Q: How can a small helical binder cover exposed tryptophans and leucines while also satisfying the charged side chains around them? That is the problem at this site on a phosphonatase-like hydrolase from Actinomycetes.

The target sequence is: MHGLFALDIAGTTVDEGNIVYDVLRRAVTEAGATIDESAFADWTGVEKQWAIRNLLRLGGADHDDARVAEVFASFTAMLQRAYRDTPPRPVAGVETWMREARNAGAAVVLTTGFARPVADALLEGLGWRVEAGDADATLDGLICATEVRAGRPAPYLIQHAMELAGVEDVVQVVAAGDTAADVLAARHAGVRAVGVLSGAGSREQLEAAGADVVVDSVIDLSVDIATAATR

The starting binder, 87 residues long, is: MEEYLERVDKAESVEELLEILIEVYEKYPTVDQKEFYQKLADGIVKILYNPDKIENNADNLELKFKLLRYIYEIEKEIKEDDDDDDN

Here is the predicted structure of the unmutated complex.
């Protein structure tokens, strides 16, 4: 039986310079919303259509289903252009760490709030190939928000990653992310919840969400932690 | 029903907002009161994010997300009914 690392993308495995949140702000303000930055901060790390609906609502703009879909499509197109113009980079050391984790017998699966086309383009630009069981690939899998009933803080991205990896026992699963929503999703899934300080969330926020451990970067985790775990 | 909107406006905790939503949901079918539920959802989200009404701290974050998830599910229920699923 092997372990699973279910890892977030932006702020956890990928340094994209907060482009996703700059694009989110622009998409909702172009749709007529006024942004209150203290309220905006709470919508980082959650499902993007859900975030857009509530940012439009809080910002005094139309937020019916058709409008949300329109703004989400605009957000997606803008994000793809922004990533082409300023390509995201791996978090320092993460590529070596993921290779070592897979060599140690763990599956490495990315979970993301991005739609599949955005995530695929991002991984292509990084040169990260996904193929389970292929030692030359970077990753064993990718689960996107559009492929589950609800994104973070729901557990479904992690649960789909477990199915993809063939990991049945939550004790063998480590989920890592940089926001309170990531930590809550891991707790809701019943897996080891790791908060990372390489992204949006503070130590205080990650601890309050119930992280089992908070580290500076995913690379500070032992590559053996998911395969070595016992009840 | 307007009494519930007034109670939302006066709420000072996430627990109060959740209680109001649950009371309405138990008493009024969503499909019969779609406009009211939209007003209720809008009001709850606005009060939830009003710092003069709801203390914003890390300790209530999970409960805040629970409330927001219930609102999301109600809004989906209303949308699915409007689309008249083919069976």
């Amino acid at each position: 039986m092997h372990g699973l690392f279910a890892l977030d993308i932006a702020g956890t495995t990928v340094d994209e310079g907060n482009i996703v949140y700059d694009v989110l702000r622009r998409a909702v303000t172009e749709a007529g919303a006024t942004i209150d930055e203290s309220a905006f901060a709470d919508w980082t790390g959650v499902e993007k259509q859900w975030a857009i609906r509530n940012l439009l609502r809080l910002g005094g703009a139309d937020h019916d289903d058709a409008r949300v879909a329109e703004v989400f499509a605009s957000f997606t197109a803008m994000l793809q252009r922004a990533y082409r113009d300023t390509p995201p980079r791996p978090v320092a050391g993460v590529e070596t760490w993921m290779r070592e984790a897979r060599n140690a017998g763990a599956a490495v699966v990315l979970t993301t709030g991005f739609a599949r086309p955005v995530a695929d383009a991002l991984l292509e630009g990084l040169g990260w190939r996904v193929e389970a069981g292929d030692a030359d690939a970077t990753l064993d899998g990718l689960i996107c928000a559009t492929e589950v009933r609800a994104g973070r803080p729901a557990p479904y991205l992690i649960q789909h990653a477990m199915e993809l990896a063939g990991v049945e026992d939550v004790v063998q699963v480590v989920a890592a992310g940089d926001t309170a929503a990531d930590v809550l999703a891991a707790r809701h899934a019943g897996v080891r919840a790791v908060g990372v300080l390489s992204g949006a969330g503070s130590r205080e926020q990650l601890e309050a969400a119930g992280a089992d451990v908070v580290v500076d970067s995913v690379i500070d985790l032992s590559v053996d932690i998911a395969t070595a775990a016992t009840r | 029903m307007e009494e519930y909107l007034e109670r939302v406006d006066k709420a000072e905790s996430v627990e109060e907002l959740l209680e109001i939503l649950i009371e309405v949901y138990e008493k009024y079918p969503t499909v019969d009161q779609k406009e009211f539920y939209q007003k209720l959802a809008d009001g709850i989200v606005k009060i939830l994010y009003n710092p003069d009404k709801i203390e914003n701290n890390a300790d209530n974050l999970e409960l805040k997300f629970k409330l927001l998830r219930y609102i999301y599910e109600i809004e989906k229920e209303i949308k699915e009914d409007d689309d008249d699923d083919d069976n």

A: In principle, by pairing nonpolar surfaces and matching opposite charges. The structures and binding effects here all come from a model, with nothing measured at the bench. Each mutant is compared with the baseline, the best binder so far.

Q: What do the binder mutations Leu68→Ile and Lys76→Tyr do?

A: Computed binding goes down sharply. Ile68 still meets target Trp43 and Trp50, and Tyr76 replaces a like-charge encounter with packing against target Arg149. The cost may lie elsewhere: binder Glu75 loses its salt bridge to target Arg53, and binder Asp42 its packing against target Arg57.

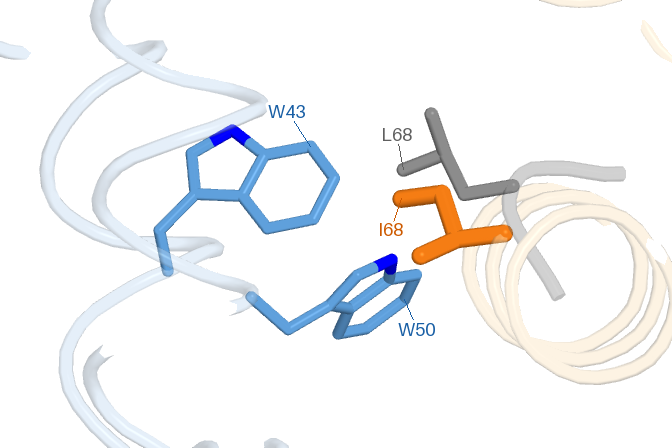
Leu68→Ile beside target Trp43 and Trp50, with the old side chain gray, the new orange and target residues blue. Dashes in these pictures mark polar contacts in a single prediction; only those that persist from model to model count as bonds in the text.

Q: And Val45→His with Lys76→Gln?

A: This mutant scores far below the baseline. Val45 normally rests against target Arg57 and Leu58, where a larger, polar ring may fit poorly, but the mutant cannot be placed reliably.

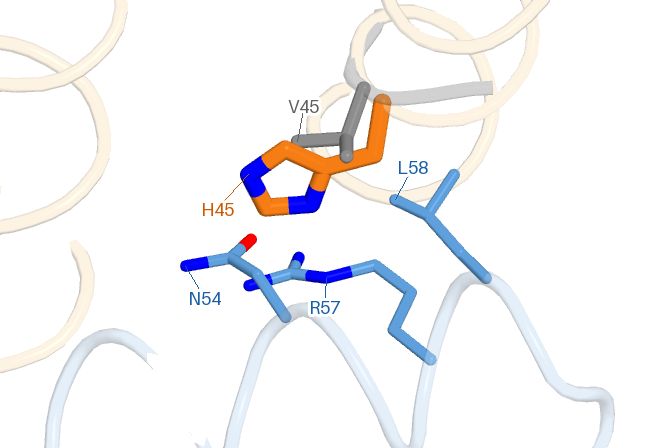
Val45→His, overlaid on the baseline pose, near target Asn54, Arg57 and Leu58.

Q: What about Arg69→Asn and Glu75→Gln?

A: Predicted binding is greatly reduced, and the pose is uncertain. Asparagine may be too short for Arg69's hydrogen bond to the target Gly151 backbone, while neutral glutamine cannot keep Glu75's salt bridges to target Arg53 and Arg57.

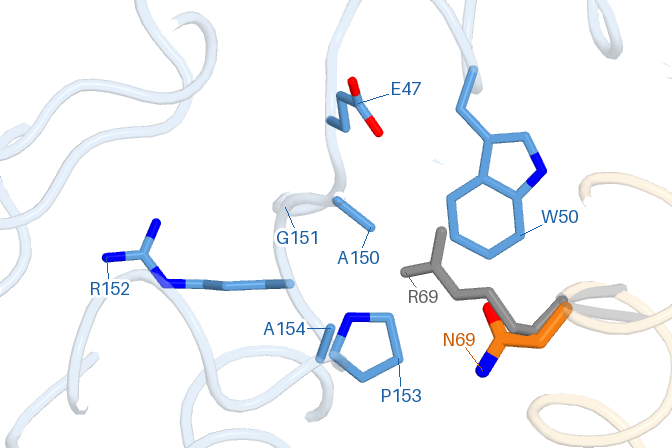
Arg69→Asn, overlaid near target Trp50, Gly151 and Ala154.

Q: How do Glu55→Lys and Leu61→Ile fare?

A: The mutant scores above the baseline, and both mutations carry forward. Loop position 55 has no lasting target contact either way. Leu61 grazes target Ala180, while Ile61 also brushes target Asp42 and Leu184. Such light contacts hardly explain the gain.

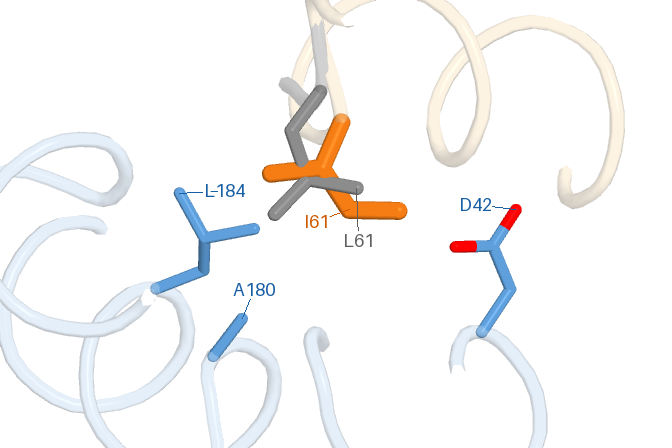
Leu61→Ile beside target Asp42, Ala180 and Leu184.

Q: What follows from Glu62→Leu and Lys64→Asn?

A: Computed binding goes far down, leaving no dependable pose. In the baseline, Glu62 pairs with target Arg187 and Lys64 with target Asp42, so removing both charges plausibly costs those salt bridges.

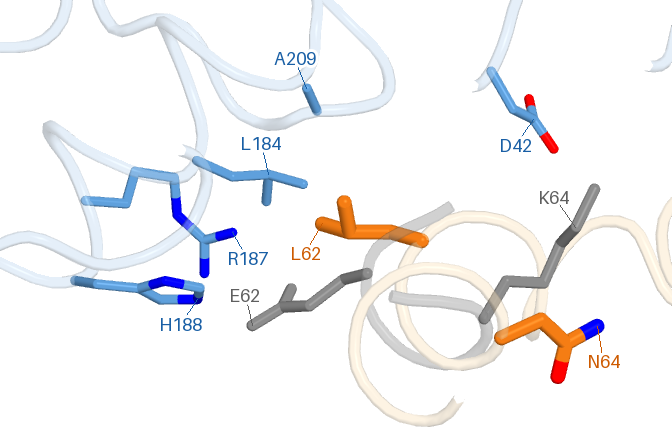
Glu62→Leu and Lys64→Asn, overlaid near target Asp42, Leu184 and Arg187.

Q: And Leu68→Trp with Glu75→Gln?

A: Predicted binding is much reduced, and the new contacts are unclear. Tryptophan may crowd the spot where Leu68 meets target Trp43, and position 75 again loses the charge facing target Arg53 and Arg57.

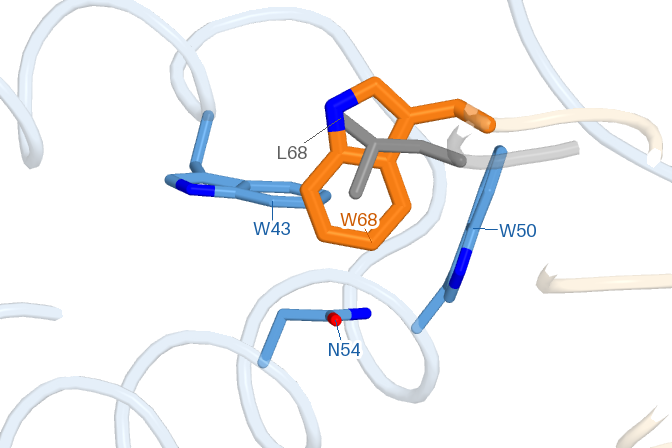
Leu68→Trp beside target Trp43, Trp50 and Asn54.

Q: What happens with Glu62→Trp and Arg69→Ile?

A: The pair scores far below the baseline, with no trustworthy placement. Neither hydrophobic replacement can be expected to reproduce the old polar links, from Glu62 to target Arg187 and from Arg69 to the target Gly151 backbone.

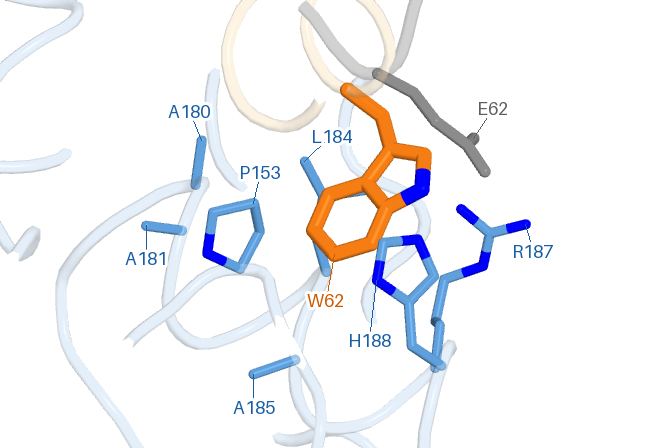
Glu62→Trp, overlaid near target Leu184, Arg187 and His188.

Q: How about Ile61→Tyr and Tyr72→Ile?

A: Computed binding goes down steeply, and no pose is convincing. Tyr72 lies against target Trp50, and isoleucine may be a poor substitute for its flat ring. Added bulk at the lightly engaged position 61 could also contribute.

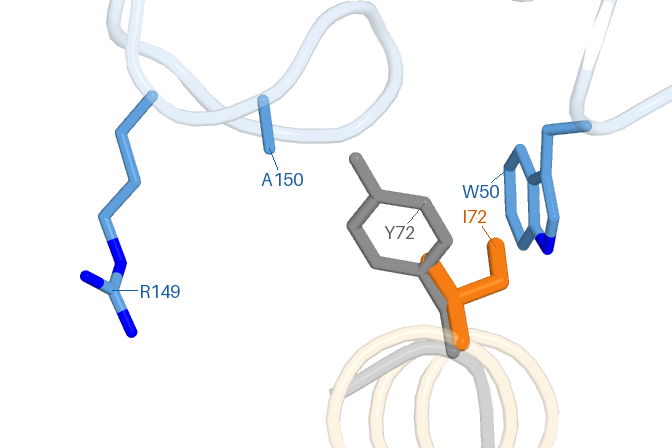
Tyr72→Ile, overlaid near target Trp50, Arg149 and Ala150.

Q: And Glu62→Leu paired with Glu73→Ile?

A: Predicted binding is reduced. Leu62 keeps touching target Leu184 and adds target Ala209, while binder Ile61 gains target Ala208. However, the salt bridges from Glu62 to target Arg187 and Glu73 to target Arg149 vanish, as does binder Asp42's packing against target Arg57. The extra nonpolar contact apparently cannot compensate.

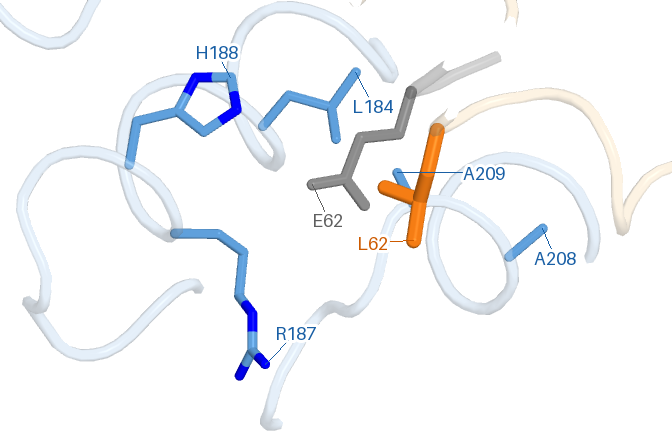
Glu62→Leu beside target Leu184, Arg187 and Ala209.

Q: What do Tyr49→Trp and Lys64→His give?

A: They score far below the baseline, with the binder's position unresolved. Both original residues engage target Asp42, Tyr49 by a hydrogen bond and Lys64 by a salt bridge, so the mutant may leave that carboxylate poorly partnered.

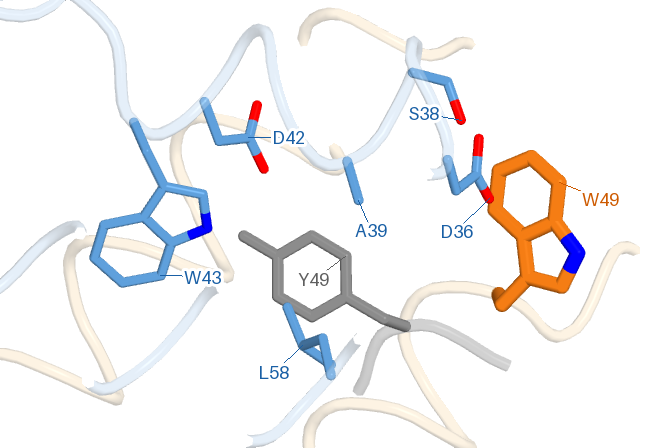
Tyr49→Trp, overlaid near target Ala39, Asp42, Trp43 and Leu58.

Q: What about Ala58→Pro and Asp84→Glu?

A: Computed binding goes up, and both join the baseline. Unlike alanine, Pro58 skims target Glu204 and Ala208, while position 84 still makes no steady contact. Binder Phe65 stops packing against target Asp42. Proline might steady the beginning of its helix, but the contacts offer no clear explanation, and neither mutation can be credited alone.

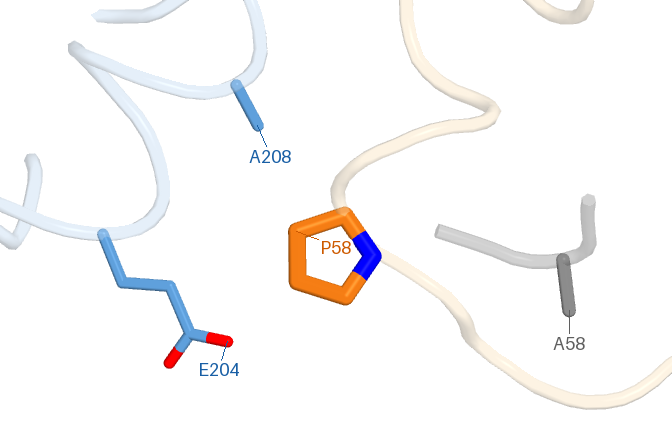
Ala58→Pro near target Glu204 and Ala208, with the old binder overlaid on the new pose.

Q: And the binder's Ala41→Leu and Asp42→Asn?

A: Predicted binding is strongly reduced. Binder Asp42 packs and forms a salt bridge with target Arg57, and hydrogen-bonds to target His63. Asn42 offers only a hydrogen bond to that arginine, and Leu41 loses alanine's faint touch on it. Binder Tyr49 also leaves target Trp43, although Glu62 gains a hydrogen bond to target His188. The missing charge is a likely contributor.

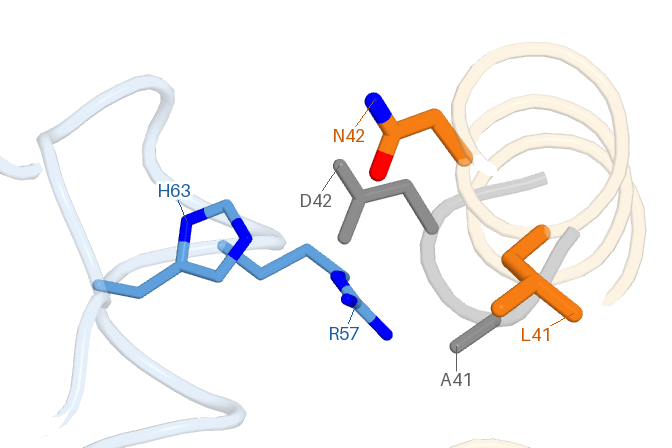
Asp42→Asn and Ala41→Leu beside target Arg57 and His63.

Q: How do Val45→Trp and Tyr72→Leu compare?

A: They score far below the baseline, and no reliable arrangement emerges. Tryptophan may overfill valine's place against target Arg57 and Leu58, while leucine lacks the ring that Tyr72 sets against target Trp50 and Ala150.

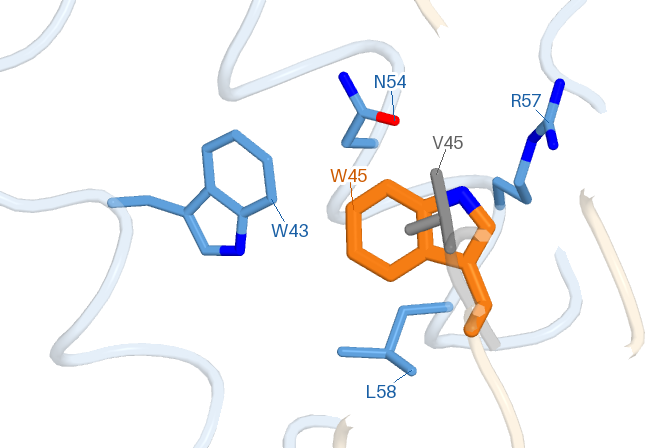
Val45→Trp beside target Trp43, Asn54, Arg57 and Leu58.

Q: What about Tyr49→Met and Arg69→Met?

A: Computed binding goes down a long way. Tyr49 spans target Ala39, Asp42, Trp43 and Leu58, but Met49 retains only the leucine. Arg69 now lies against target Trp50 and Pro153, but Met69 retains only the tryptophan. Binder Asp42 and Phe65 also lose packing, suggesting that the methionines leave a looser interface.

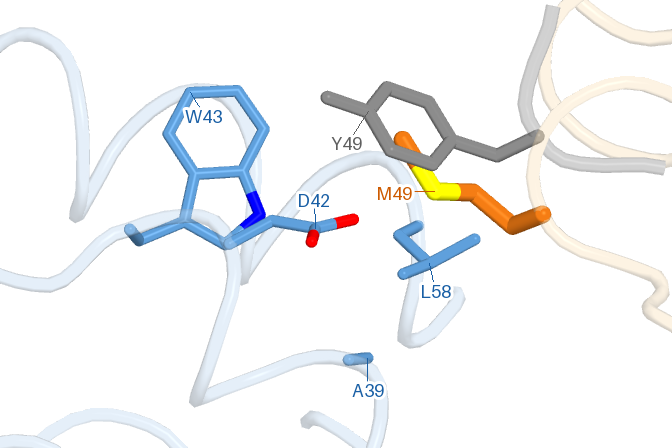
Tyr49→Met beside target Ala39, Asp42, Trp43 and Leu58.

Q: And Val45→Tyr with Ile61→Phe?

A: Predicted binding is heavily reduced, without a credible pose. Val45 fits against target Arg57 and Leu58, and Ile61 now against target Ala209. Aromatic rings may be too large for either spot.

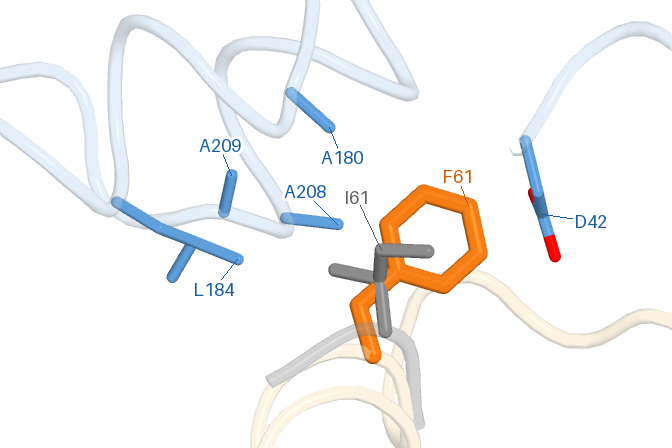
Ile61→Phe, overlaid near target Ala180, Leu184 and Ala209.

Q: What comes of Tyr49→Gln and Asp59→Leu?

A: This mutant scores far below the baseline. Gln49 touches target Leu58 and hydrogen-bonds to its backbone but gives up tyrosine's other partners, and position 59 no longer grazes target Ala208. The binder shifts, picking up contacts through its Leu48, Ile61 and Glu62 while its Asp42 loses target Arg57 and His63. Tyrosine may therefore help set the pose.

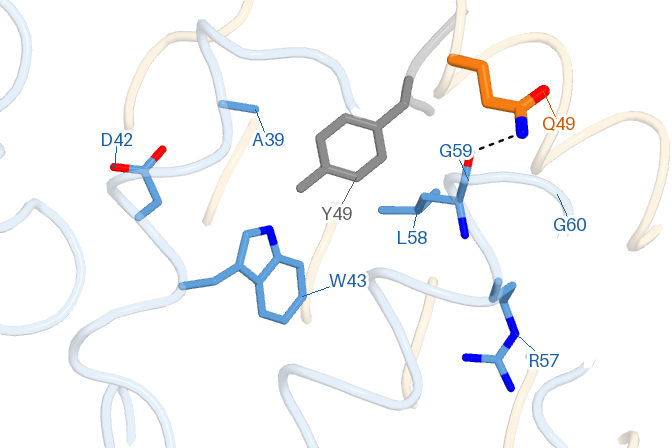
Tyr49→Gln beside target Ala39, Asp42, Trp43 and Leu58.

Q: How about the binder's Ala41→Val and Asp42→Leu?

A: Computed binding goes down severely. Neither new residue holds a target contact, so their predecessors' links to target Arg57 and His63 disappear, and binder Phe65 leaves target Trp50. Together with the asparagine mutant, this suggests that binder position 42 needs its charge, although position 41 changes in both.

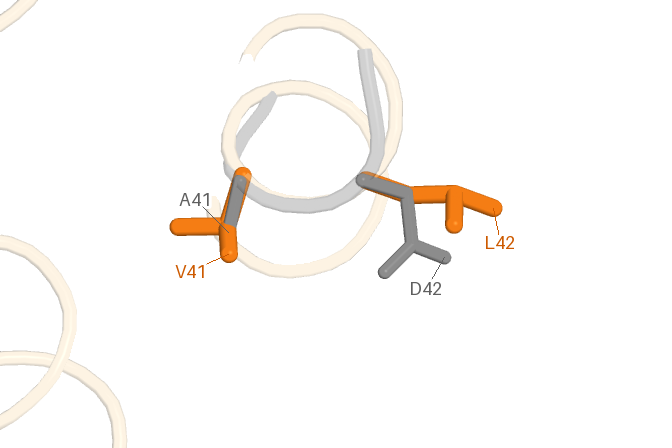
Asp42→Leu and Ala41→Val, with the old binder overlaid on the new pose and no target residue near enough to draw.

Q: And Glu62→Asp with Leu68→Arg?

A: Predicted binding is greatly reduced, and the geometry is uncertain. Aspartate keeps the charge but may fall short of target Arg187, while arginine brings a charge to where Leu68 covers target Trp43 and Trp50.

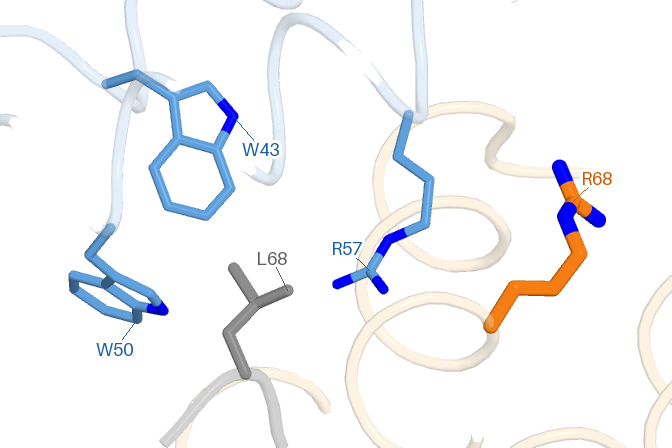
Leu68→Arg, overlaid near target Trp43, Trp50 and Arg57.

Q: Which design is best overall?

A: The one carrying Glu55→Lys, Ala58→Pro, Leu61→Ile and Asp84→Glu, which scores far above the start and has a confidently predicted interface.

Its sequence is: MEEYLERVDKAESVEELLEILIEVYEKYPTVDQKEFYQKLADGIVKILYNPDKIKNNPDNIELKFKLLRYIYEIEKEIKEDDDEDDN

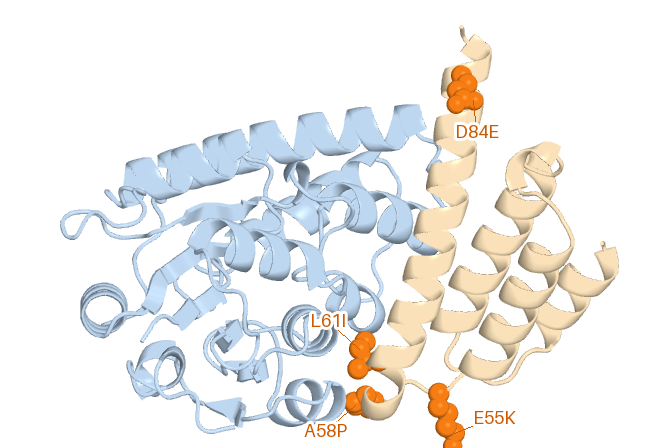
The final complex, with the target pale blue, the binder pale orange and the mutated side chains as orange spheres.

Q: What does this target want from a binder?

A: The predictions favor a closely fitted nonpolar center. On the binder, that means compact Val45 against target Leu58, Tyr49 with both ring and hydroxyl beside target Trp43 and Asp42, and Phe65, Leu68, Tyr72 and the long Arg69 side chain around target Trp50.

Around that center, they favor matched charges: binder Asp42 and Glu75 for target Arg57, Glu75 also for target Arg53, Glu62 for target Arg187, Glu73 for target Arg149, and Lys64 for target Asp42. They disfavor neutralizing these residues, putting rings at binder positions 45 or 61, or replacing the interface tyrosines. Because the mutations come in pairs, each preference is an inference, but the predicted gains come from changes at or beyond the interface's edge that leave the central residues in place.